Biochemist: The target is a nuclear transport factor 2 family protein from Pseudomonadota: MTGPSEAMTPRLLQQGLERYLQVFTRLHLGLQGLDDCLTEQVEFRDPFNHVQGRAAVQRVLQHFIEHVSEPRFVIQHCAWSGSLCFVRWDFSGVVKGLGDWRFPGVSELLFDEQGRVLRHLDHWDAGTHFYSRLPLLGWLNRTLVARLTAVPQPPYKADE

The starting design is a 91-residue minibinder: LLESLSPEDVDKLAAVVARALALGRPLTKKEIKKTKKELARIFAEGAGEEAGEEEVKAEIERLADQLIKDLHIPQAFMVKDPDEEEEEEEQ

Here is the predicted structure of the unmutated complex.
Amino acid sequence: MTGPSEAMTPRLLQQGLERYLQVFTRLHLGLQGLDDCLTEQVEFRDPFNHVQGRAAVQRVLQHFIEHVSEPRFVIQHCAWSGSLCFVRWDFSGVVKGLGDWRFPGVSELLFDEQGRVLRHLDHWDAGTHFYSRLPLLGWLNRTLVARLTAVPQPPYKADE
Amino acid sequence: LLESLSPEDVDKLAAVVARALALGRPLTKKEIKKTKKELARIFAEGAGEEAGEEEVKAEIERLADQLIKDLHIPQAFMVKDPDEEEEEEEQ
Repeated sequence: MTGPSEAMTPRLLQQGLERYLQVFTRLHLGLQGLDDCLTEQVEFRDPFNHVQGRAAVQRVLQHFIEHVSEPRFVIQHCAWSGSLCFVRWDFSGVVKGLGDWRFPGVSELLFDEQGRVLRHLDHWDAGTHFYSRLPLLGWLNRTLVARLTAVPQPPYKADE
Repeated sequence: LLESLSPEDVDKLAAVVARALALGRPLTKKEIKKTKKELARIFAEGAGEEAGEEEVKAEIERLADQLIKDLHIPQAFMVKDPDEEEEEEEQ
């Protein structure tokens, strides 16, 4: 059993998670409360960006809401491993050029002792839900994926 | 024309696209011109047949242009330098 010096208490972790998720469930309305949820050195990664620092995360999320209309995250499950939380969500929104944009994903969130986010890594299938929908890049992506699905390893697919 | 591309041709297209996306930023005007030429060369190799060359040339140009346009969409989600944004407006 680890002491509290290197791990957050369950109460602080849960409070930190709830504050942070509220930003994302209200992302359509802006980024209120975001800075209070983040450590100064926060790391953020999604399929398009990999940045560090509060200001950089603010820019990434502001950029996102400028390009996605009516963004909505529905939280499905949360699972804790120490100060690390995996959040399963469903996203929906509208992107110019793509139209309706919806997909499931998982955020890997690491919290500090005060319940602030040290690291936020988004895991979702950009190939299926983004690149495959582009006019020509979509065709290219589907063509390459088809080669992998046609490999004669019947029940096993290592990369999908 | 896309139907005529060999797997090797598709691999060449994928390599060009992967290189462009790996930059983690939008292409500059100079890089767009270089990339478009490279894409057009690959499409031309894939066409094989030169009969009806005007229509084939136009199709090659259209496909290369379309692939460049497609690359801008994921790059629009990347945080970019303000100076680079101003350069894109000039195009």

How does it sit?

Structural biologist: Every structure and outcome here is predicted, with no affinity measurements behind it. The binder's first helix lies along target W139, L140 and L144, with binder D11 pairing with target R147. Its third helix covers target L136, L137 and F130, and the following loop reaches target N49.

Biochemist: Does P7D with V10I strengthen the binder's hold?

Structural biologist: No, predicted binding stays roughly where it was. In the first helix, D7 adds a salt bridge to target R147, while I10 trades target L144 for W139. Neither is kept.

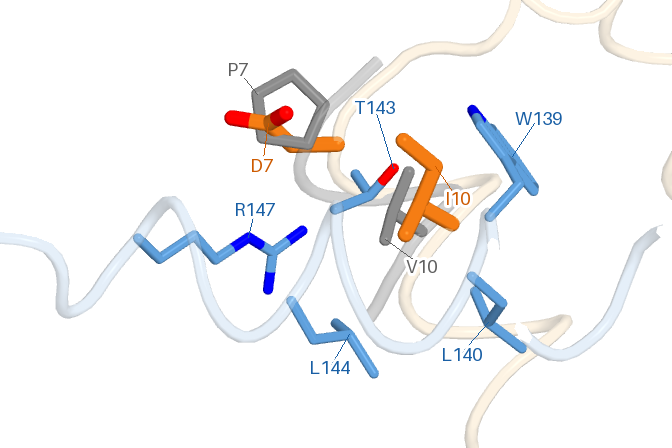
V10I and P7D, with old side chains gray, new ones orange, and target W139, T143, L144 and R147 blue. These views use one predicted model apiece and draw its polar contacts as dashes; a bond that most other predictions lack is treated as absent in the text.

Biochemist: True or false: the I73M mutant binds less tightly than the parent sequence.

Structural biologist: False; modelled binding is roughly equal. This third-helix methionine keeps target F130 and L134 and reaches L98, but binder D70 loses target P135. Isoleucine stays.

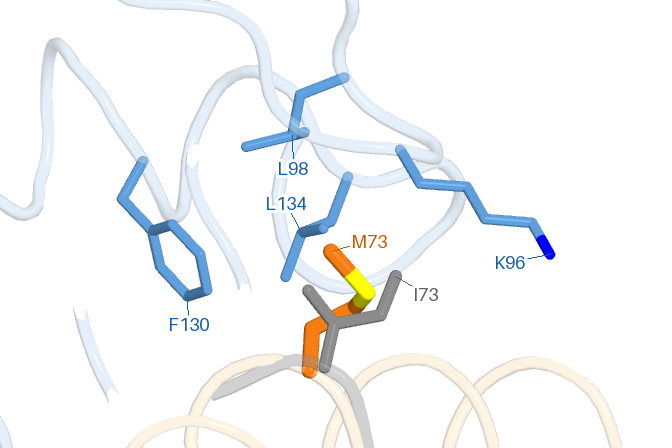
I73M beside target L98, F130 and L134.

Biochemist: Before I order V10M with Q66L, does the pair hurt binding?

Structural biologist: Yes, predicted binding suffers. M10 adds target W139, and L66 still meets target P135 and L136. However, binder L2, L5 and A14 lose contacts while others gain them, suggesting a less favorable seating.

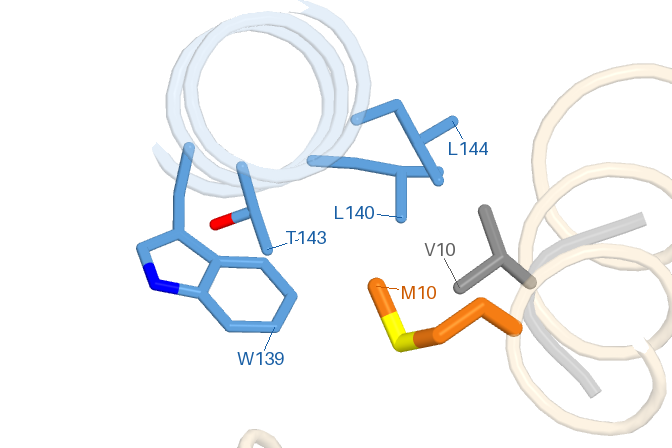
V10M near target W139, T143 and L144, with the old binder laid onto the new pose.

Biochemist: Does P7W make the association less stable?

Structural biologist: No, computed stability is about the same. Tryptophan rests against target T143 and R147 but gives up the backbone hydrogen bond to R147, perhaps an even trade. Proline stays.

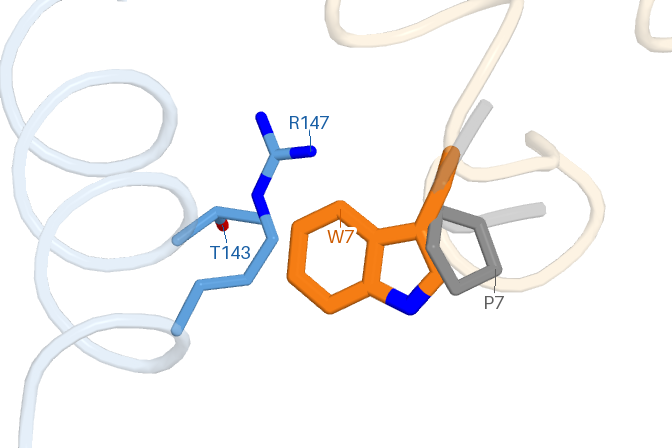
P7W beside target T143 and R147.

Biochemist: Does A76S strengthen the hold?

Structural biologist: Yes, it strengthens predicted binding and joins the parent sequence. Near the third helix's end, serine keeps alanine's backbone hydrogen bond to target H63. A hydroxyl may suit this polar neighborhood, but the contacts don't explain the gain.

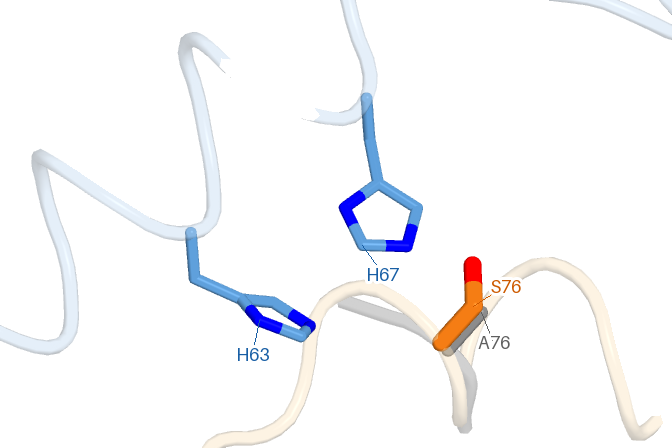
A76S beside target H63 and H67.

Biochemist: True or false: L13M with Q66R binds less tightly than this new parent.

Structural biologist: False; expected binding is roughly equal. M13 touches target L140 as well as W139, and R66 keeps glutamine's partners, target P135 and L136. Neither carries forward.

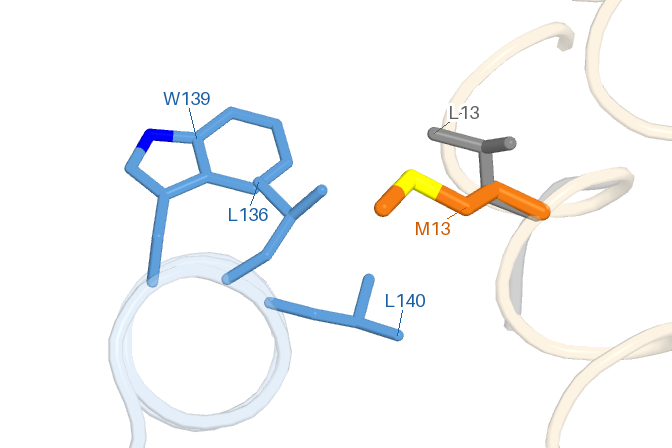
L13M among target L136, W139 and L140.

Biochemist: Before V17A with V79T goes on the order sheet, does it hurt binding?

Structural biologist: No, it is predicted to help, and both mutations are kept. In the loop, T79 retains the backbone hydrogen bond to target N49 and adds another, which valine's side chain cannot make. A17 largely withdraws from target L137 and L140, while binder A14 and L71 pick them up. Either mutation could be responsible.

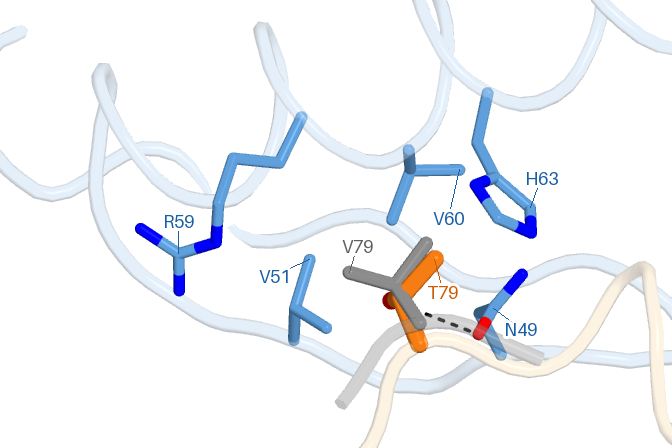
V79T beside target N49, V60 and H63.

Biochemist: Does L13I with L67K make the association less stable?

Structural biologist: Yes, far less stable in the prediction, which yields no reliable placement. L13 lay against target W139 and L140, and L67 against target L136 and L137. Burying lysine's charge among leucines is a plausible cause, though isoleucine's branching could contribute.

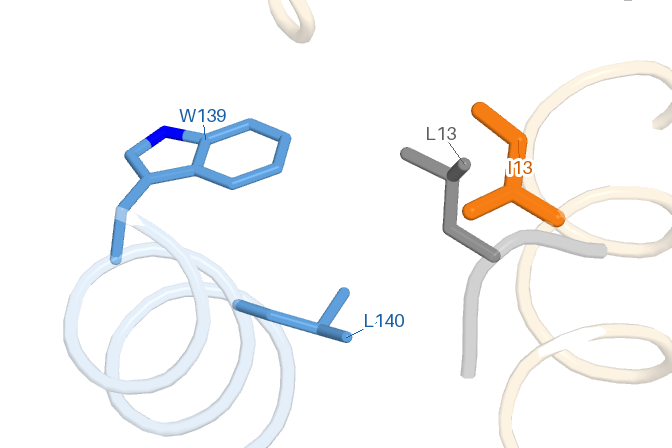
L13I laid onto the earlier design's pose, near target W139 and L140.

Biochemist: Does L2F with L21W tighten the grip?

Structural biologist: No, modelled binding gets much weaker. F2 keeps target L136 and W139, and W21 engages target Y131 and L137, but binder V10, A14 and D70 lose contacts. The added bulk may keep the helices from settling.

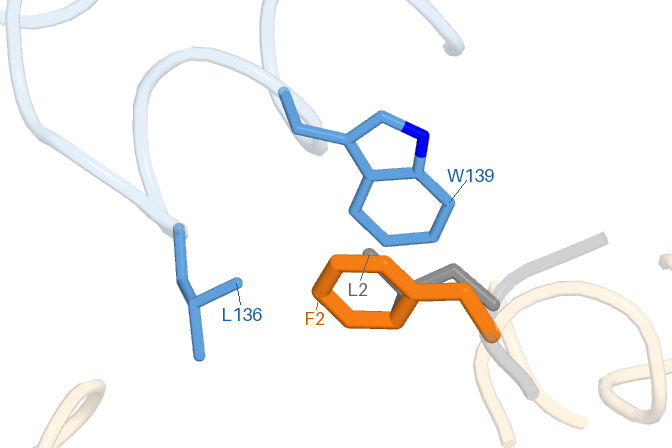
L2F beside target L136 and W139.

Biochemist: True or false: L2M with P7M binds less tightly than the parent sequence.

Structural biologist: False; predicted binding is comparable. Flexible M2 preserves the opening loop's contacts and M7 leans on target R147, while binder L13 loses target W139. The parent sequence stands.

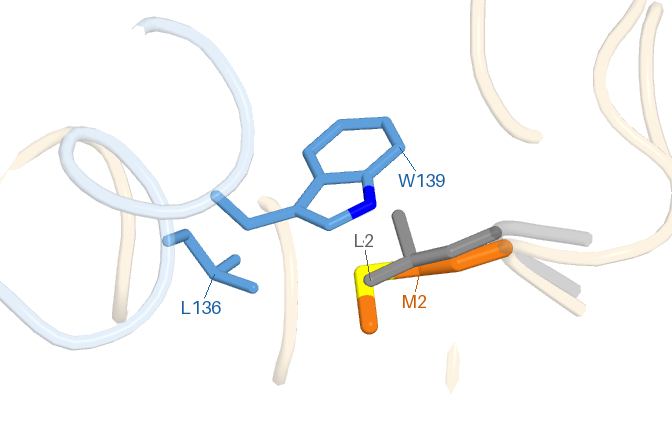
L2M beside target L136 and W139.

Biochemist: Before I order L71V, does it hurt binding?

Structural biologist: Yes, computed binding suffers. Leucine reaches from the third helix to target L137, which the shorter valine only grazes. Binder V10 and L13 also lose target W139, so that reach probably helps seat both helices.

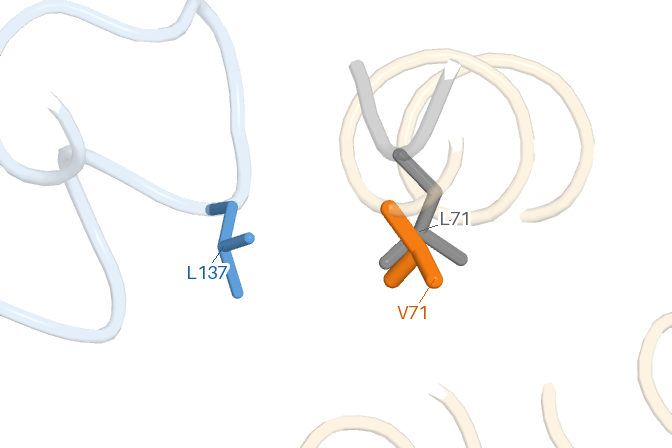
L71V beside target L137.

Biochemist: Does L13G with S76D destabilize the association?

Structural biologist: Yes, predicted stability falls sharply. G13 loses target W139 and nearly all contact with L140, and glycine may loosen the helix. D76 makes backbone hydrogen bonds to target H63 and H67, but neighboring binder F77 loses target F64 and V68. The two effects can't be separated.

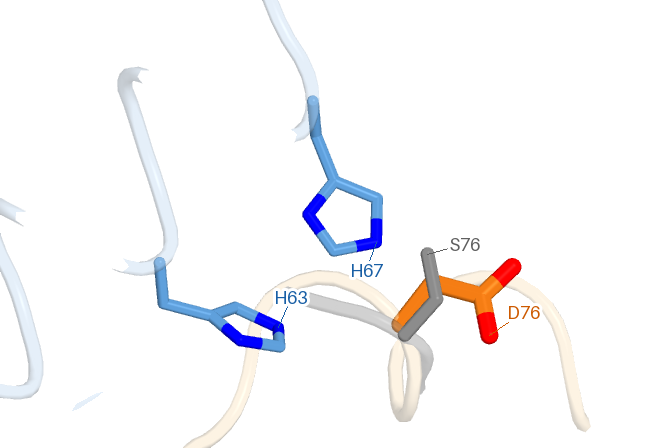
S76D beside target H63 and H67.

Biochemist: Does L2V with K80R strengthen the hold?

Structural biologist: No, expected binding stays about level. The smaller V2 keeps target W139 but loses L136, and loop residue R80, like lysine, hardly reaches target N49. Neither is adopted.

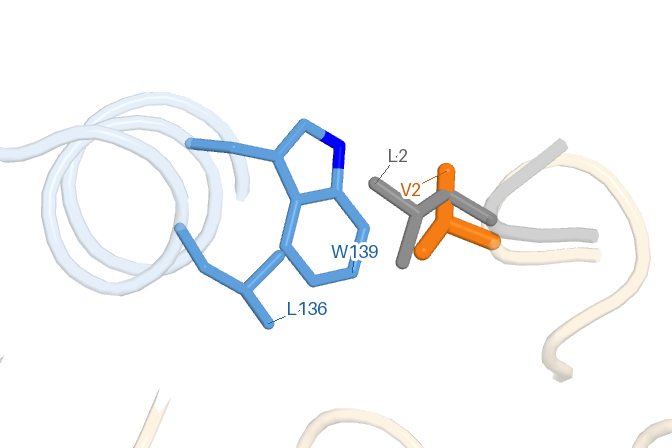
L2V beside target L136 and W139.

Biochemist: True or false: P7A with D70I binds less tightly than the parent sequence.

Structural biologist: True, it is predicted to bind far less tightly, with no dependable bound arrangement. D70 hydrogen-bonded to the backbone of target L136 and L137, which isoleucine's side chain cannot do. Since binder position 7 tolerated other changes, D70I is the likelier cause.

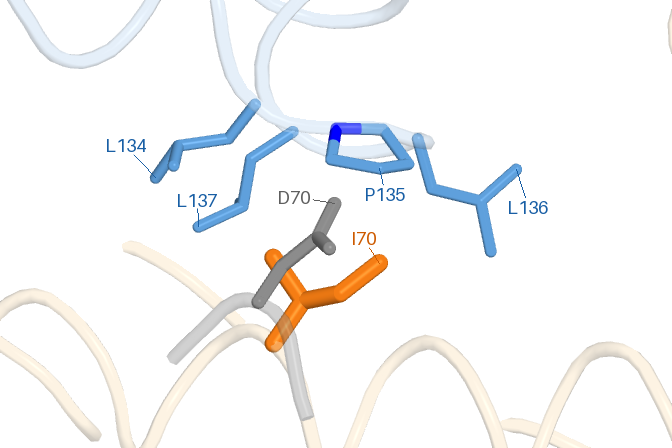
D70I beside target L134, P135, L136 and L137.

Biochemist: Before I order L2V with P74W, does that hurt binding?

Structural biologist: Yes, modelled binding suffers badly. In the third helix, W74 keeps target F48, F130 and Y131, even hydrogen-bonding to Y131, but binder V10 and L13 lose target W139. L2V was tolerated earlier, so tryptophan's bulk probably disturbs the fit.

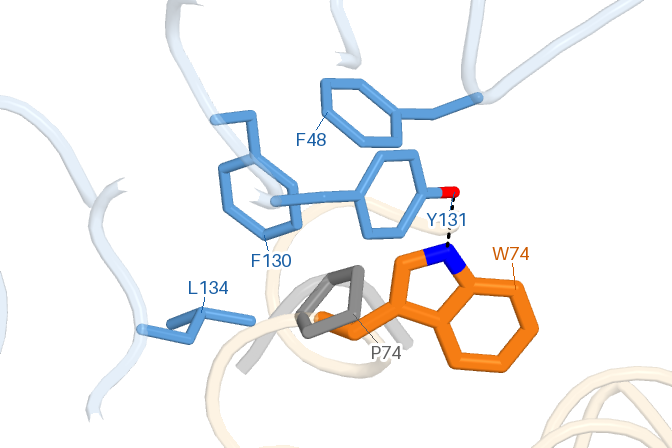
P74W among target F48, F130 and Y131.

Biochemist: Does I73F with P74A make the association less stable?

Structural biologist: No, the predicted association becomes more stable, and both join the parent sequence. F73 adds target V95 and L98 to F130 and L134, while A74 retains only target F130. The ring may fill that hydrophobic patch, and replacing proline may relax the helix, but neither mutation appears alone.

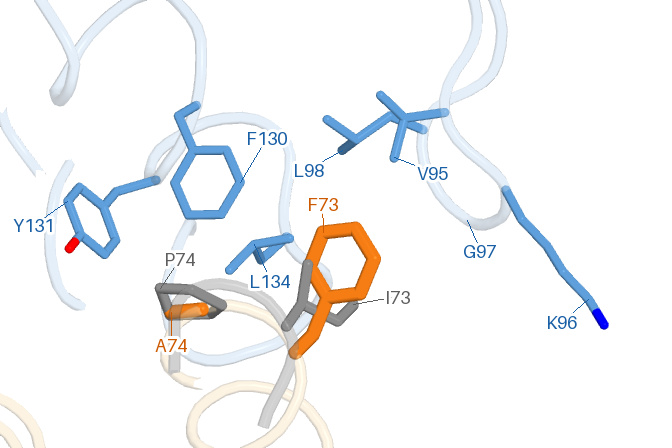
I73F and P74A near target V95, L98, F130 and L134.

Biochemist: Does D70H with L71Q strengthen the hold?

Structural biologist: No, computed binding gets far weaker, and the binder's placement is uncertain. Histidine may fail to reproduce aspartate's hydrogen bonds to the target backbone, while glutamine puts a polar group where leucine met target L137.

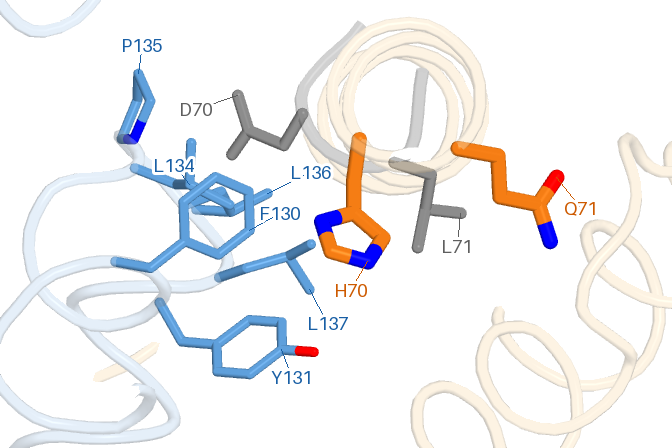
D70H and L71Q near target L134, P135, L136 and L137.

Biochemist: Which design comes out best?

Structural biologist: The one carrying V17A, I73F, P74A, A76S and V79T, predicted to bind far better than the start, with a confidently modelled interface: LLESLSPEDVDKLAAVAARALALGRPLTKKEIKKTKKELARIFAEGAGEEAGEEEVKAEIERLADQLIKDLHFAQSFMTKDPDEEEEEEEQ

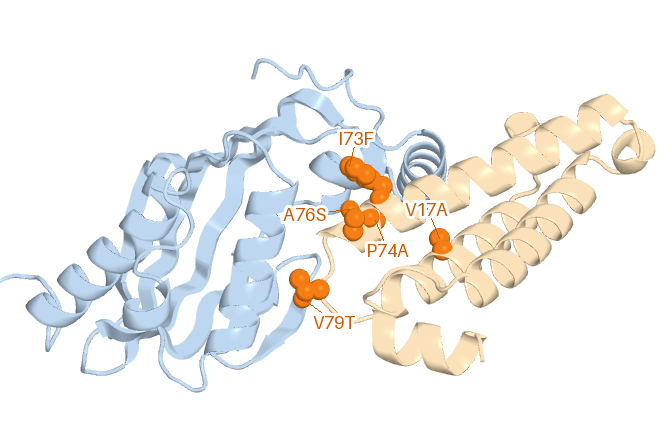
The final complex, with the target pale blue, the binder pale orange and the mutated side chains as orange spheres.

Biochemist: So what does this target want from a binder?

Structural biologist: The predictions favor hydrophobic coverage of target L136, L137, W139 and L140 by binder L13, L67 and L71, with binder D70 hydrogen-bonding to the target backbone. Around target F130, they favor aromatic binder residues at 73 and 77, though 77 was never varied, alongside a small residue at 74. Small hydroxyl side chains suit the region near target H63 and N49: serine at binder 76, and threonine at 79, seen only together with alanine at 17.

Binder positions 2 and 7 accept several substitutions without a predicted gain. The predictions argue against shortening L71 and, from paired mutations only, against replacing D70, putting charged or polar groups at 67 or 71, stripping the side chain from 13, or placing tryptophan at 21 or 74. A new local contact is worth little if the rest of the interface loosens around it.